Nanobody variants against a bacterial LprI domain protein

The target was a bacterial protein annotated as containing a lysozyme inhibitor LprI N-terminal domain, and the sequence used may be one domain of it. The modelled site combined a helical surface with loop residues, mostly near the N-terminus.

Target sequence: MNSFKNLLTPAQERRLLALQSWHRAFENRALRMSCPDTYHEELLRQADEMDRRGIVDWEEWRDLRVEADQAYLRAVAGEDYHTVEPRKTMCETSILSADSNII

Starting nanobody (VHH): EVQLVESGGGLVQPGGSLTLSCAASGSISSILIMAWYRQAPGKKRELVAGISARGRTNYMDSVKGRFTISRDNAKNSVYLQMNSLRAEDTAVYYCTAWWLPSVTGGVVEYWGQGTLVTVSS

The target's helices contributed Gln12, Arg15, Leu16, Leu19, Gln20, His23, Glu60, Asp63, Leu64 and Glu67, and its loops contributed Ser3, Phe4, Asn6, Leu7, Leu8 and Val56. Numbering is sequential along each chain and follows no antibody scheme. All structures and outcomes here were computed, so the verdicts reflect predicted interface scores, not measured affinities. Each variant was made from and compared with the incumbent, the best design up to that point.

1. Ala35Val in CDR1 left predicted affinity about the same. Neither version could be placed on the target with confidence, so there were no reliable contacts to compare, and the starting design remained the incumbent.

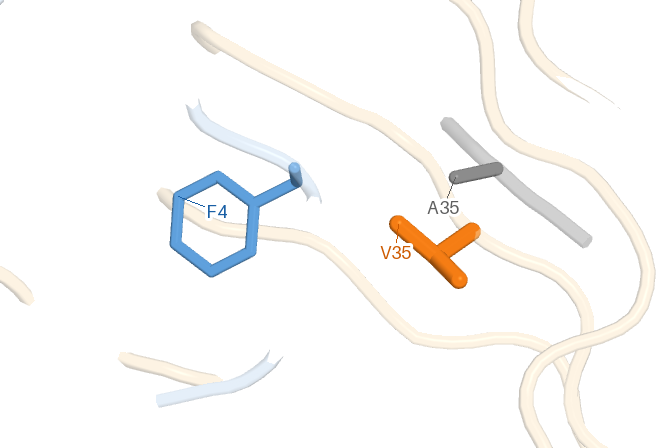
Ala35Val near target Phe4, with the old side chain in gray, the new one in orange and the target in blue. In every panel, a dashed line is a polar contact in that particular model; a bond that most other predictions lack is treated as absent in the text.

2. Gly105Arg in CDR3 was predicted to strengthen binding and was carried forward. The nanobody now had a well-defined position on the target, although Arg105 itself only grazed target His23. So small a contact hardly explained the gain; replacing a flexible glycine may have steadied the loop.

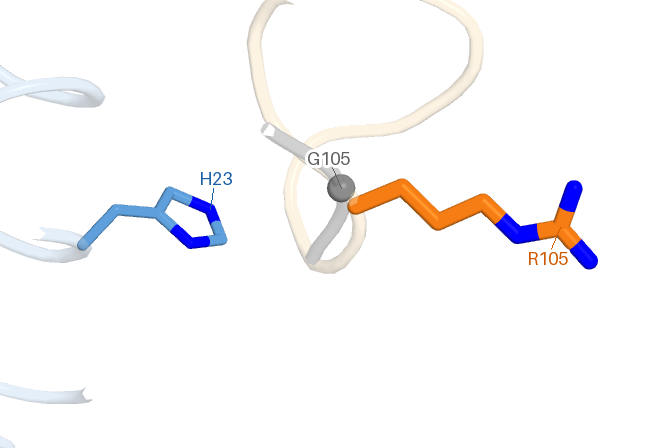
Gly105Arg beside target His23.

3. Arg56Tyr in CDR2 scored about level with the incumbent and was not kept. Arg56 had hydrogen-bonded to the backbone of target Asn6, whereas tyrosine only brushed target Asn6 and Leu7. That hydrogen bond apparently contributed little.

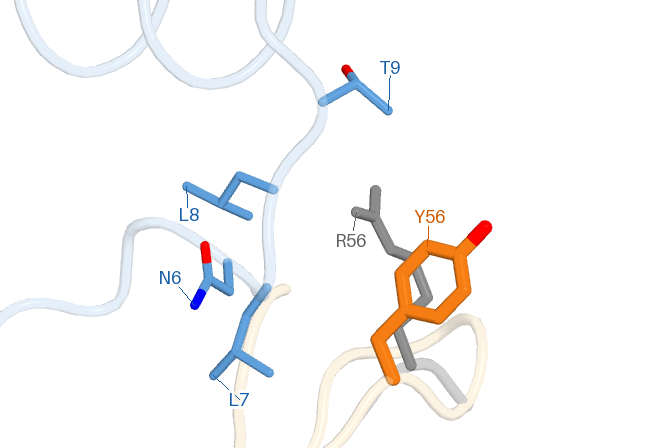
Arg56Tyr with target Asn6, Leu7, Leu8 and Thr9.

4. With Gly50Asp in CDR2, predicted affinity fell sharply. Gly50 had been in faint contact with target Leu7, and the variant had no dependable binding orientation. A charged side chain probably fitted poorly so near a leucine, in a spot that previously held no side chain.

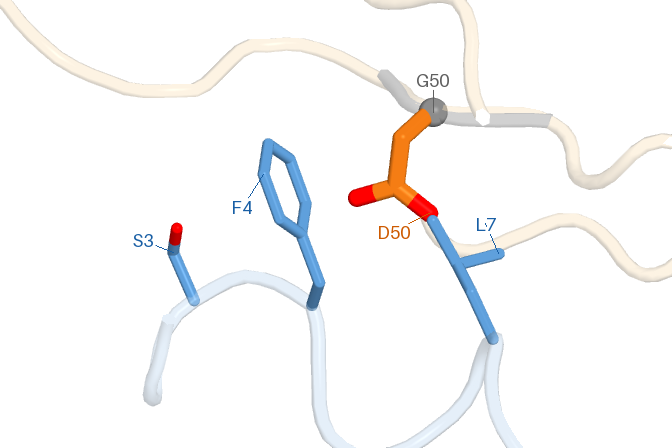
Gly50Asp, laid onto the earlier design's pose, with target Ser3, Phe4 and Leu7.

5. Ser52Met in CDR2 was far inferior by the score. The small serine had rested against target Leu7, while methionine left the complex uncertain. Methionine often suits a leucine neighbour, so its length was the likelier problem.

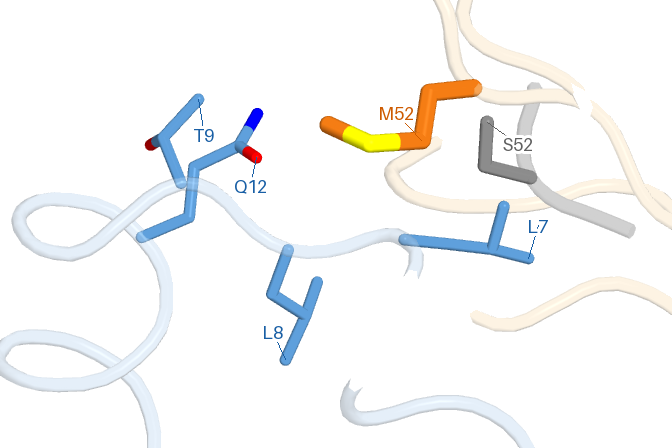
Ser52Met with target Leu7, Leu8, Thr9 and Gln12.

6. Val103Ile in CDR3 made the modelled interaction weaker. Valine had nestled against target Leu19, Glu60 and Leu64 while its backbone hydrogen-bonded to target His23. With isoleucine the placement became unreliable, suggesting little room for even one more carbon.

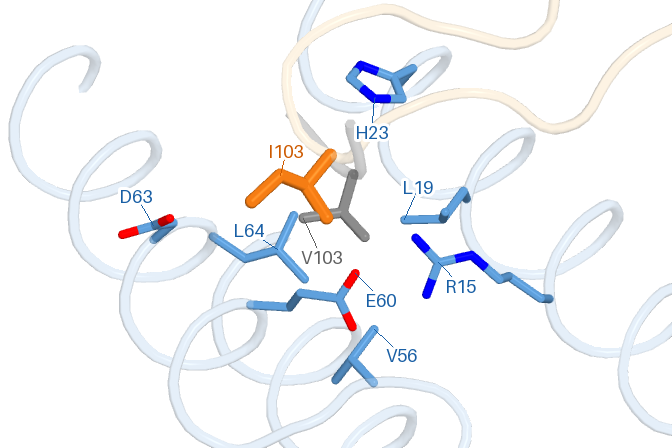
Val103Ile among target Leu19, His23, Glu60 and Leu64.

7. Arg56Glu in CDR2 made no real difference to predicted affinity, and the incumbent stayed. Glutamate gave up the hydrogen bond to the target's Asn6 backbone and merely skimmed that residue and target Leu7. Tolerance of a charge reversal argued against an important electrostatic role here.

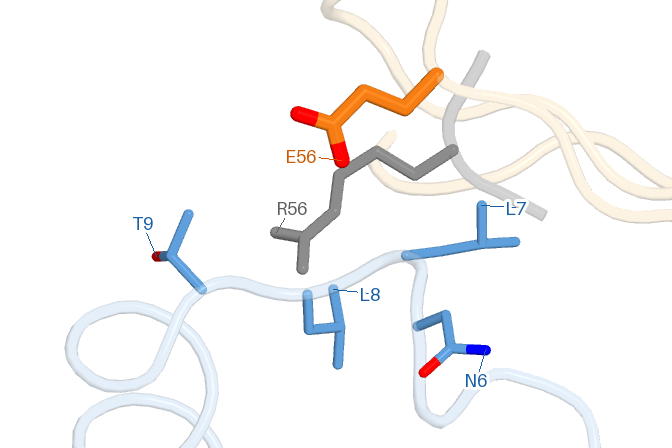
Arg56Glu alongside target Asn6, Leu7, Leu8 and Thr9.

8. Gly106Glu in CDR3 was predicted to weaken binding greatly. The glycine backbone had formed a hydrogen bond with target His23, and the variant lacked a trustworthy fit. Glycine can adopt backbone angles that other residues disfavor, which this bond may have required.

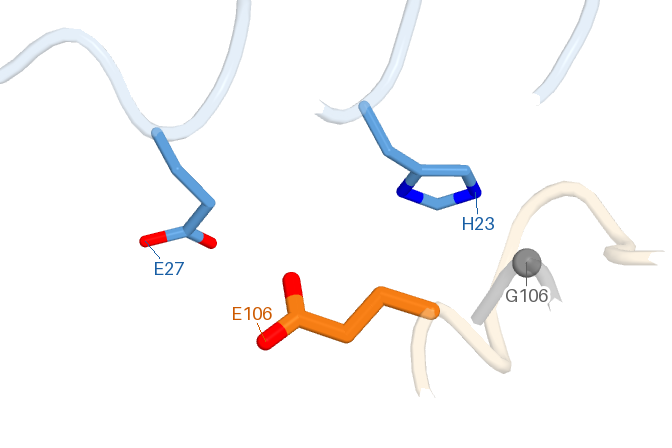
Gly106Glu with target His23 and Glu27.

9. After Ala53Asn in CDR2, predicted affinity rose, giving a new incumbent. Alanine had made no consistent contact, but the asparagine amide reached target Gln12 with a hydrogen bond. Binder Ser52 also gained a hydrogen bond to the backbone of target Leu7, and binder Arg56 settled against that leucine, so the benefit may have been spread across the loop.

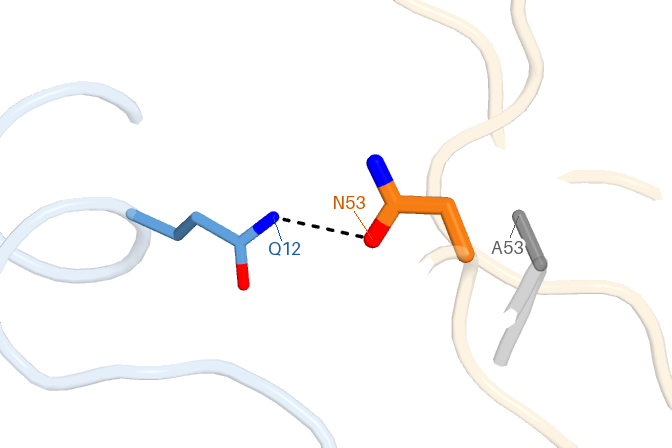
Ala53Asn beside target Gln12.

10. Trp98Leu in CDR3 was superior by the score and became the incumbent. Both side chains lay against target Phe4. Meanwhile, binder Ala35 and Leu47 lost their packing with that ring, and binder Asn53 lost its hydrogen bond to target Gln12. The contacts therefore did not explain the gain, though a smaller hydrophobic residue may have been easier to accommodate.

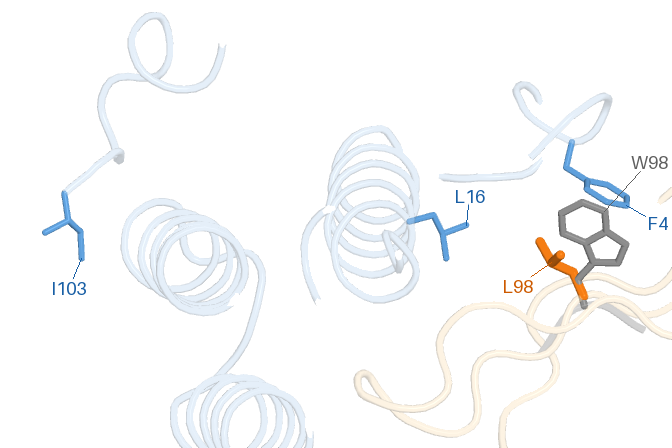
Trp98Leu with target Phe4, Leu16 and Ile103.

11. Thr104Asn in CDR3 gave much lower predicted affinity. Threonine had pressed against target Asp63 and Leu64, with a backbone hydrogen bond to target His23, whereas the variant could not be placed reliably. Asparagine lacks threonine's methyl group and branching near the backbone, which may have supported both packing and loop shape.

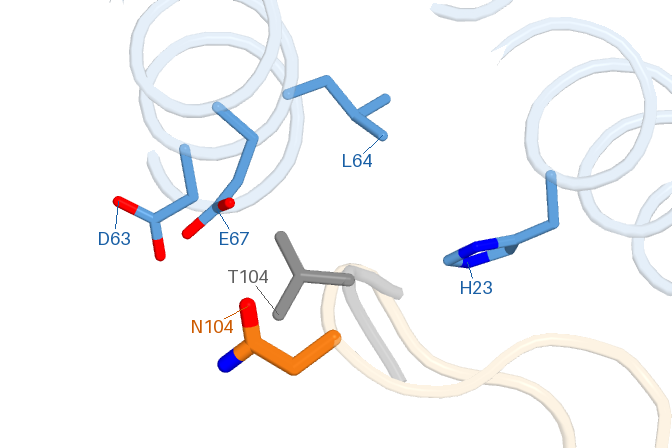
Thr104Asn among target His23, Asp63, Leu64 and Glu67.

12. Gly50Trp and Thr57Val, made together in CDR2, left the modelled interaction far weaker. Both original residues had lightly touched target Leu7, and no convincing complex remained. The changes were not tested separately, but this result and Gly50Asp were both consistent with a lack of space at binder position 50.

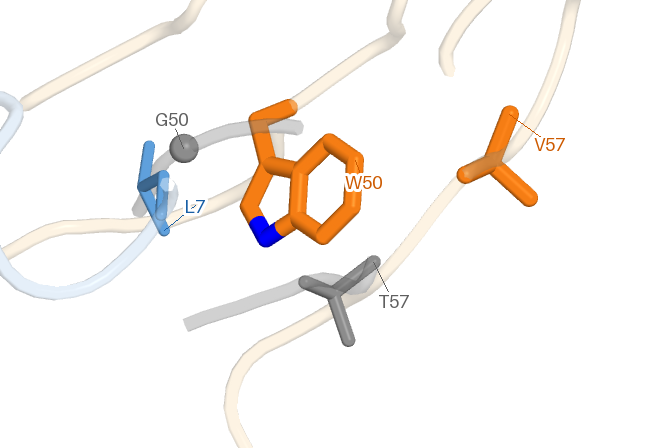
Gly50Trp and Thr57Val near target Leu7.

13. With Ile51Leu in CDR2, predicted affinity held steady, and isoleucine was retained. Either isomer made only glancing contact with target Leu7, so the difference in branching probably mattered little to the interface.

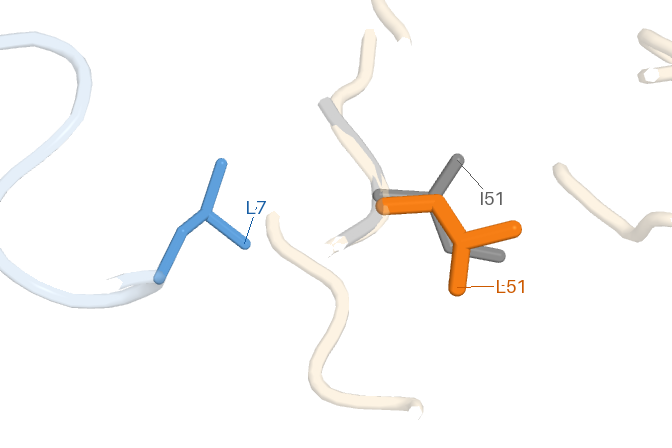
Ile51Leu near target Leu7.

14. Val103Tyr in CDR3 caused a steep fall in predicted affinity. Valine's fit against target Leu19, Glu60 and Leu64 and its backbone bond to target His23 gave way to an uncertain placement. Together with the milder loss for isoleucine, this pointed to a snug site that penalized added bulk.

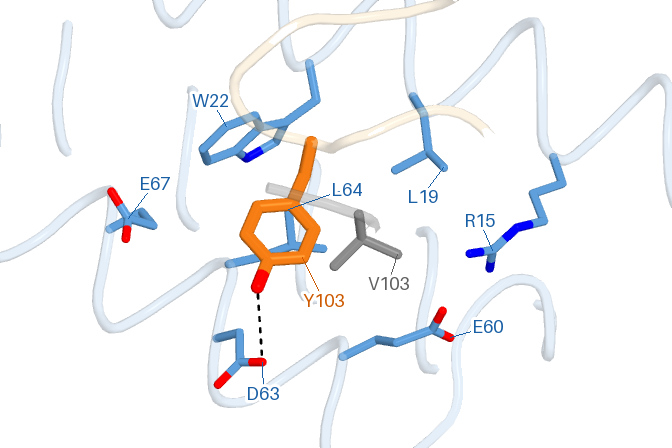
Val103Tyr among target Leu19, Trp22, Glu60 and Leu64.

15. Leu98Val in CDR3 roughly tied with the incumbent, which stayed in place. Valine preserved the packing against target Phe4, suggesting that either aliphatic side chain could serve the aromatic ring.

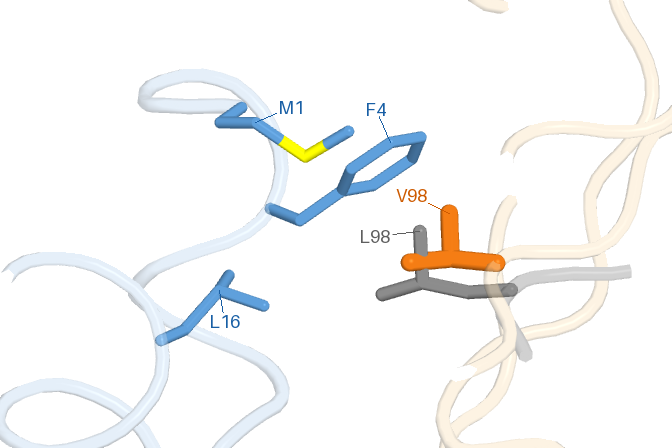
Leu98Val with target Met1, Phe4 and Leu16.

16. Asn58Lys in CDR2 left the modelled interaction about as strong as before and was not adopted. Lysine maintained the packing with target Leu7 and added a hydrogen bond to the backbone of target Ser3. The cost of ordering a long, flexible side chain may have offset the new bond.

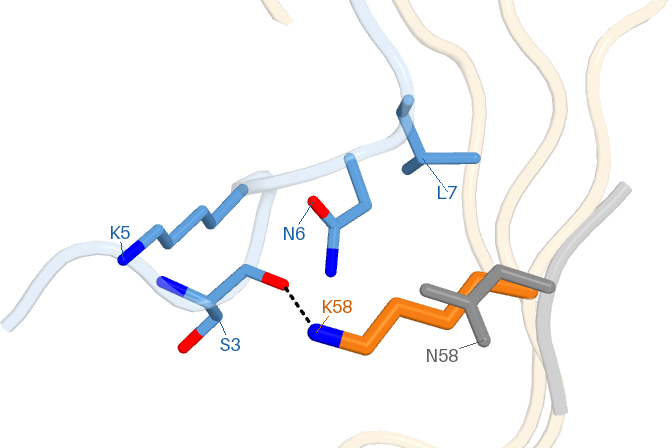
Asn58Lys with target Ser3, Lys5, Asn6 and Leu7.

17. Thr57Asp in CDR2 with Leu98Asp in CDR3 was markedly inferior by the score. Binder position 57 still just reached target Leu7, but Asp98 had no lasting contact where leucine had met target Phe4. Replacing hydrophobic packing with a charge was a plausible cause, although neither change was isolated.

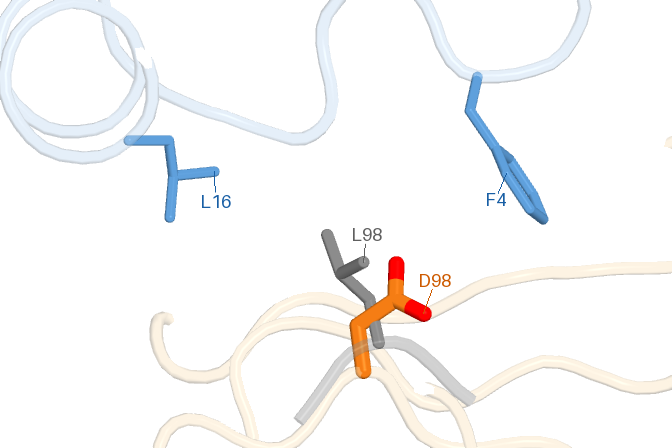
Leu98Asp with target Phe4 and Leu16.

18. Arg56Asn in CDR2 was predicted to leave binding essentially unchanged, so arginine stayed. In this incumbent Arg56 lay against target Leu7 and Thr9. Asparagine kept the leucine contact while binder Arg54 took over at target Thr9, again suggesting a permissive position.

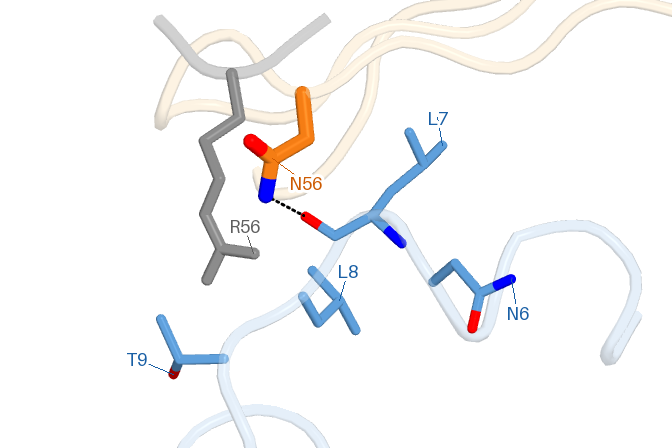
Arg56Asn beside target Asn6, Leu7, Leu8 and Thr9.

19. With Thr96Trp and Trp99Ala together in CDR3, predicted affinity was higher, and both were kept. Neither original residue had engaged the target consistently, nor did Ala99. Trp96 now packed against target Phe4 in place of binder Leu98, and binder Leu100 gained contact with target Arg15. The aromatic pairing was an appealing explanation, but removing Trp99 may also have reshaped the loop, so the credit belonged to the pair.

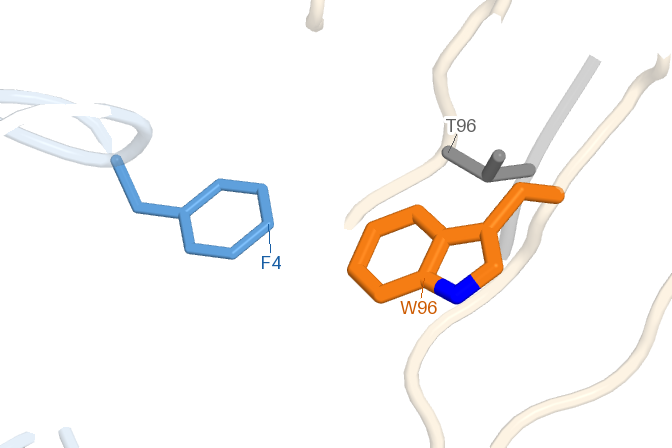
Thr96Trp beside target Phe4.

The best design overall was variant 19, which carried Ala53Asn, Thr96Trp, Trp98Leu, Trp99Ala and Gly105Arg. Its predicted affinity was far higher than that of the start, and its interface was modelled with confidence.

Final sequence: EVQLVESGGGLVQPGGSLTLSCAASGSISSILIMAWYRQAPGKKRELVAGISNRGRTNYMDSVKGRFTISRDNAKNSVYLQMNSLRAEDTAVYYCWALALPSVTRGVVEYWGQGTLVTVSS

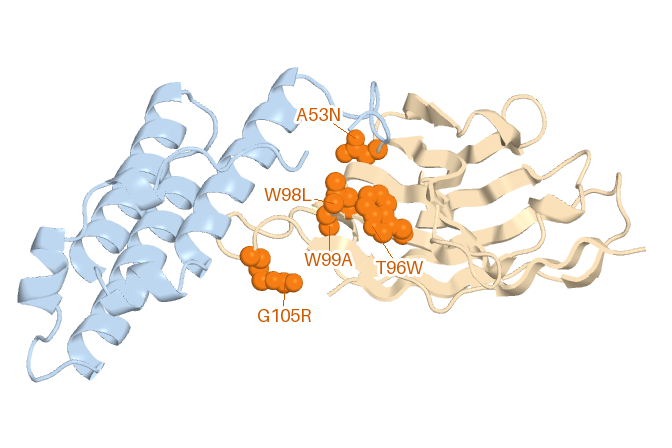
The whole final complex, with the target in pale blue, the binder in pale orange and the side chains that differ from the start as orange spheres.

The predictions favored a binder that covered the target's N-terminal loop with largely hydrophobic contacts. Binder Ile33, Leu47 and the aromatic Trp96 surrounded target Phe4, while binder Ile33, Ser52 and Asn58 met target Leu7. On the helices, aliphatic side chains did much of the packing: binder Leu32 and Val107 against target Leu16, binder Leu100 against target Arg15 and Leu19, and binder Val103 against target Leu19, Glu60 and Leu64. The backbone of binder Val103, Thr104 and Gly106 hydrogen-bonded to target His23.

At the binder positions tested, the predictions preferred a compact valine at 103, threonine at 104, glycine at 50 and 106, and a small serine at 52. They also favored arginine at 105, asparagine at 53 and leucine or valine at 98, although those positions were not among the main final contacts. Position 56 accepted varied chemistry, and 51 and 58 tolerated the changes tried. The things to avoid were extra bulk at 50, 52 or 103, asparagine at 104, and acidic side chains at 50, 106 and probably 98.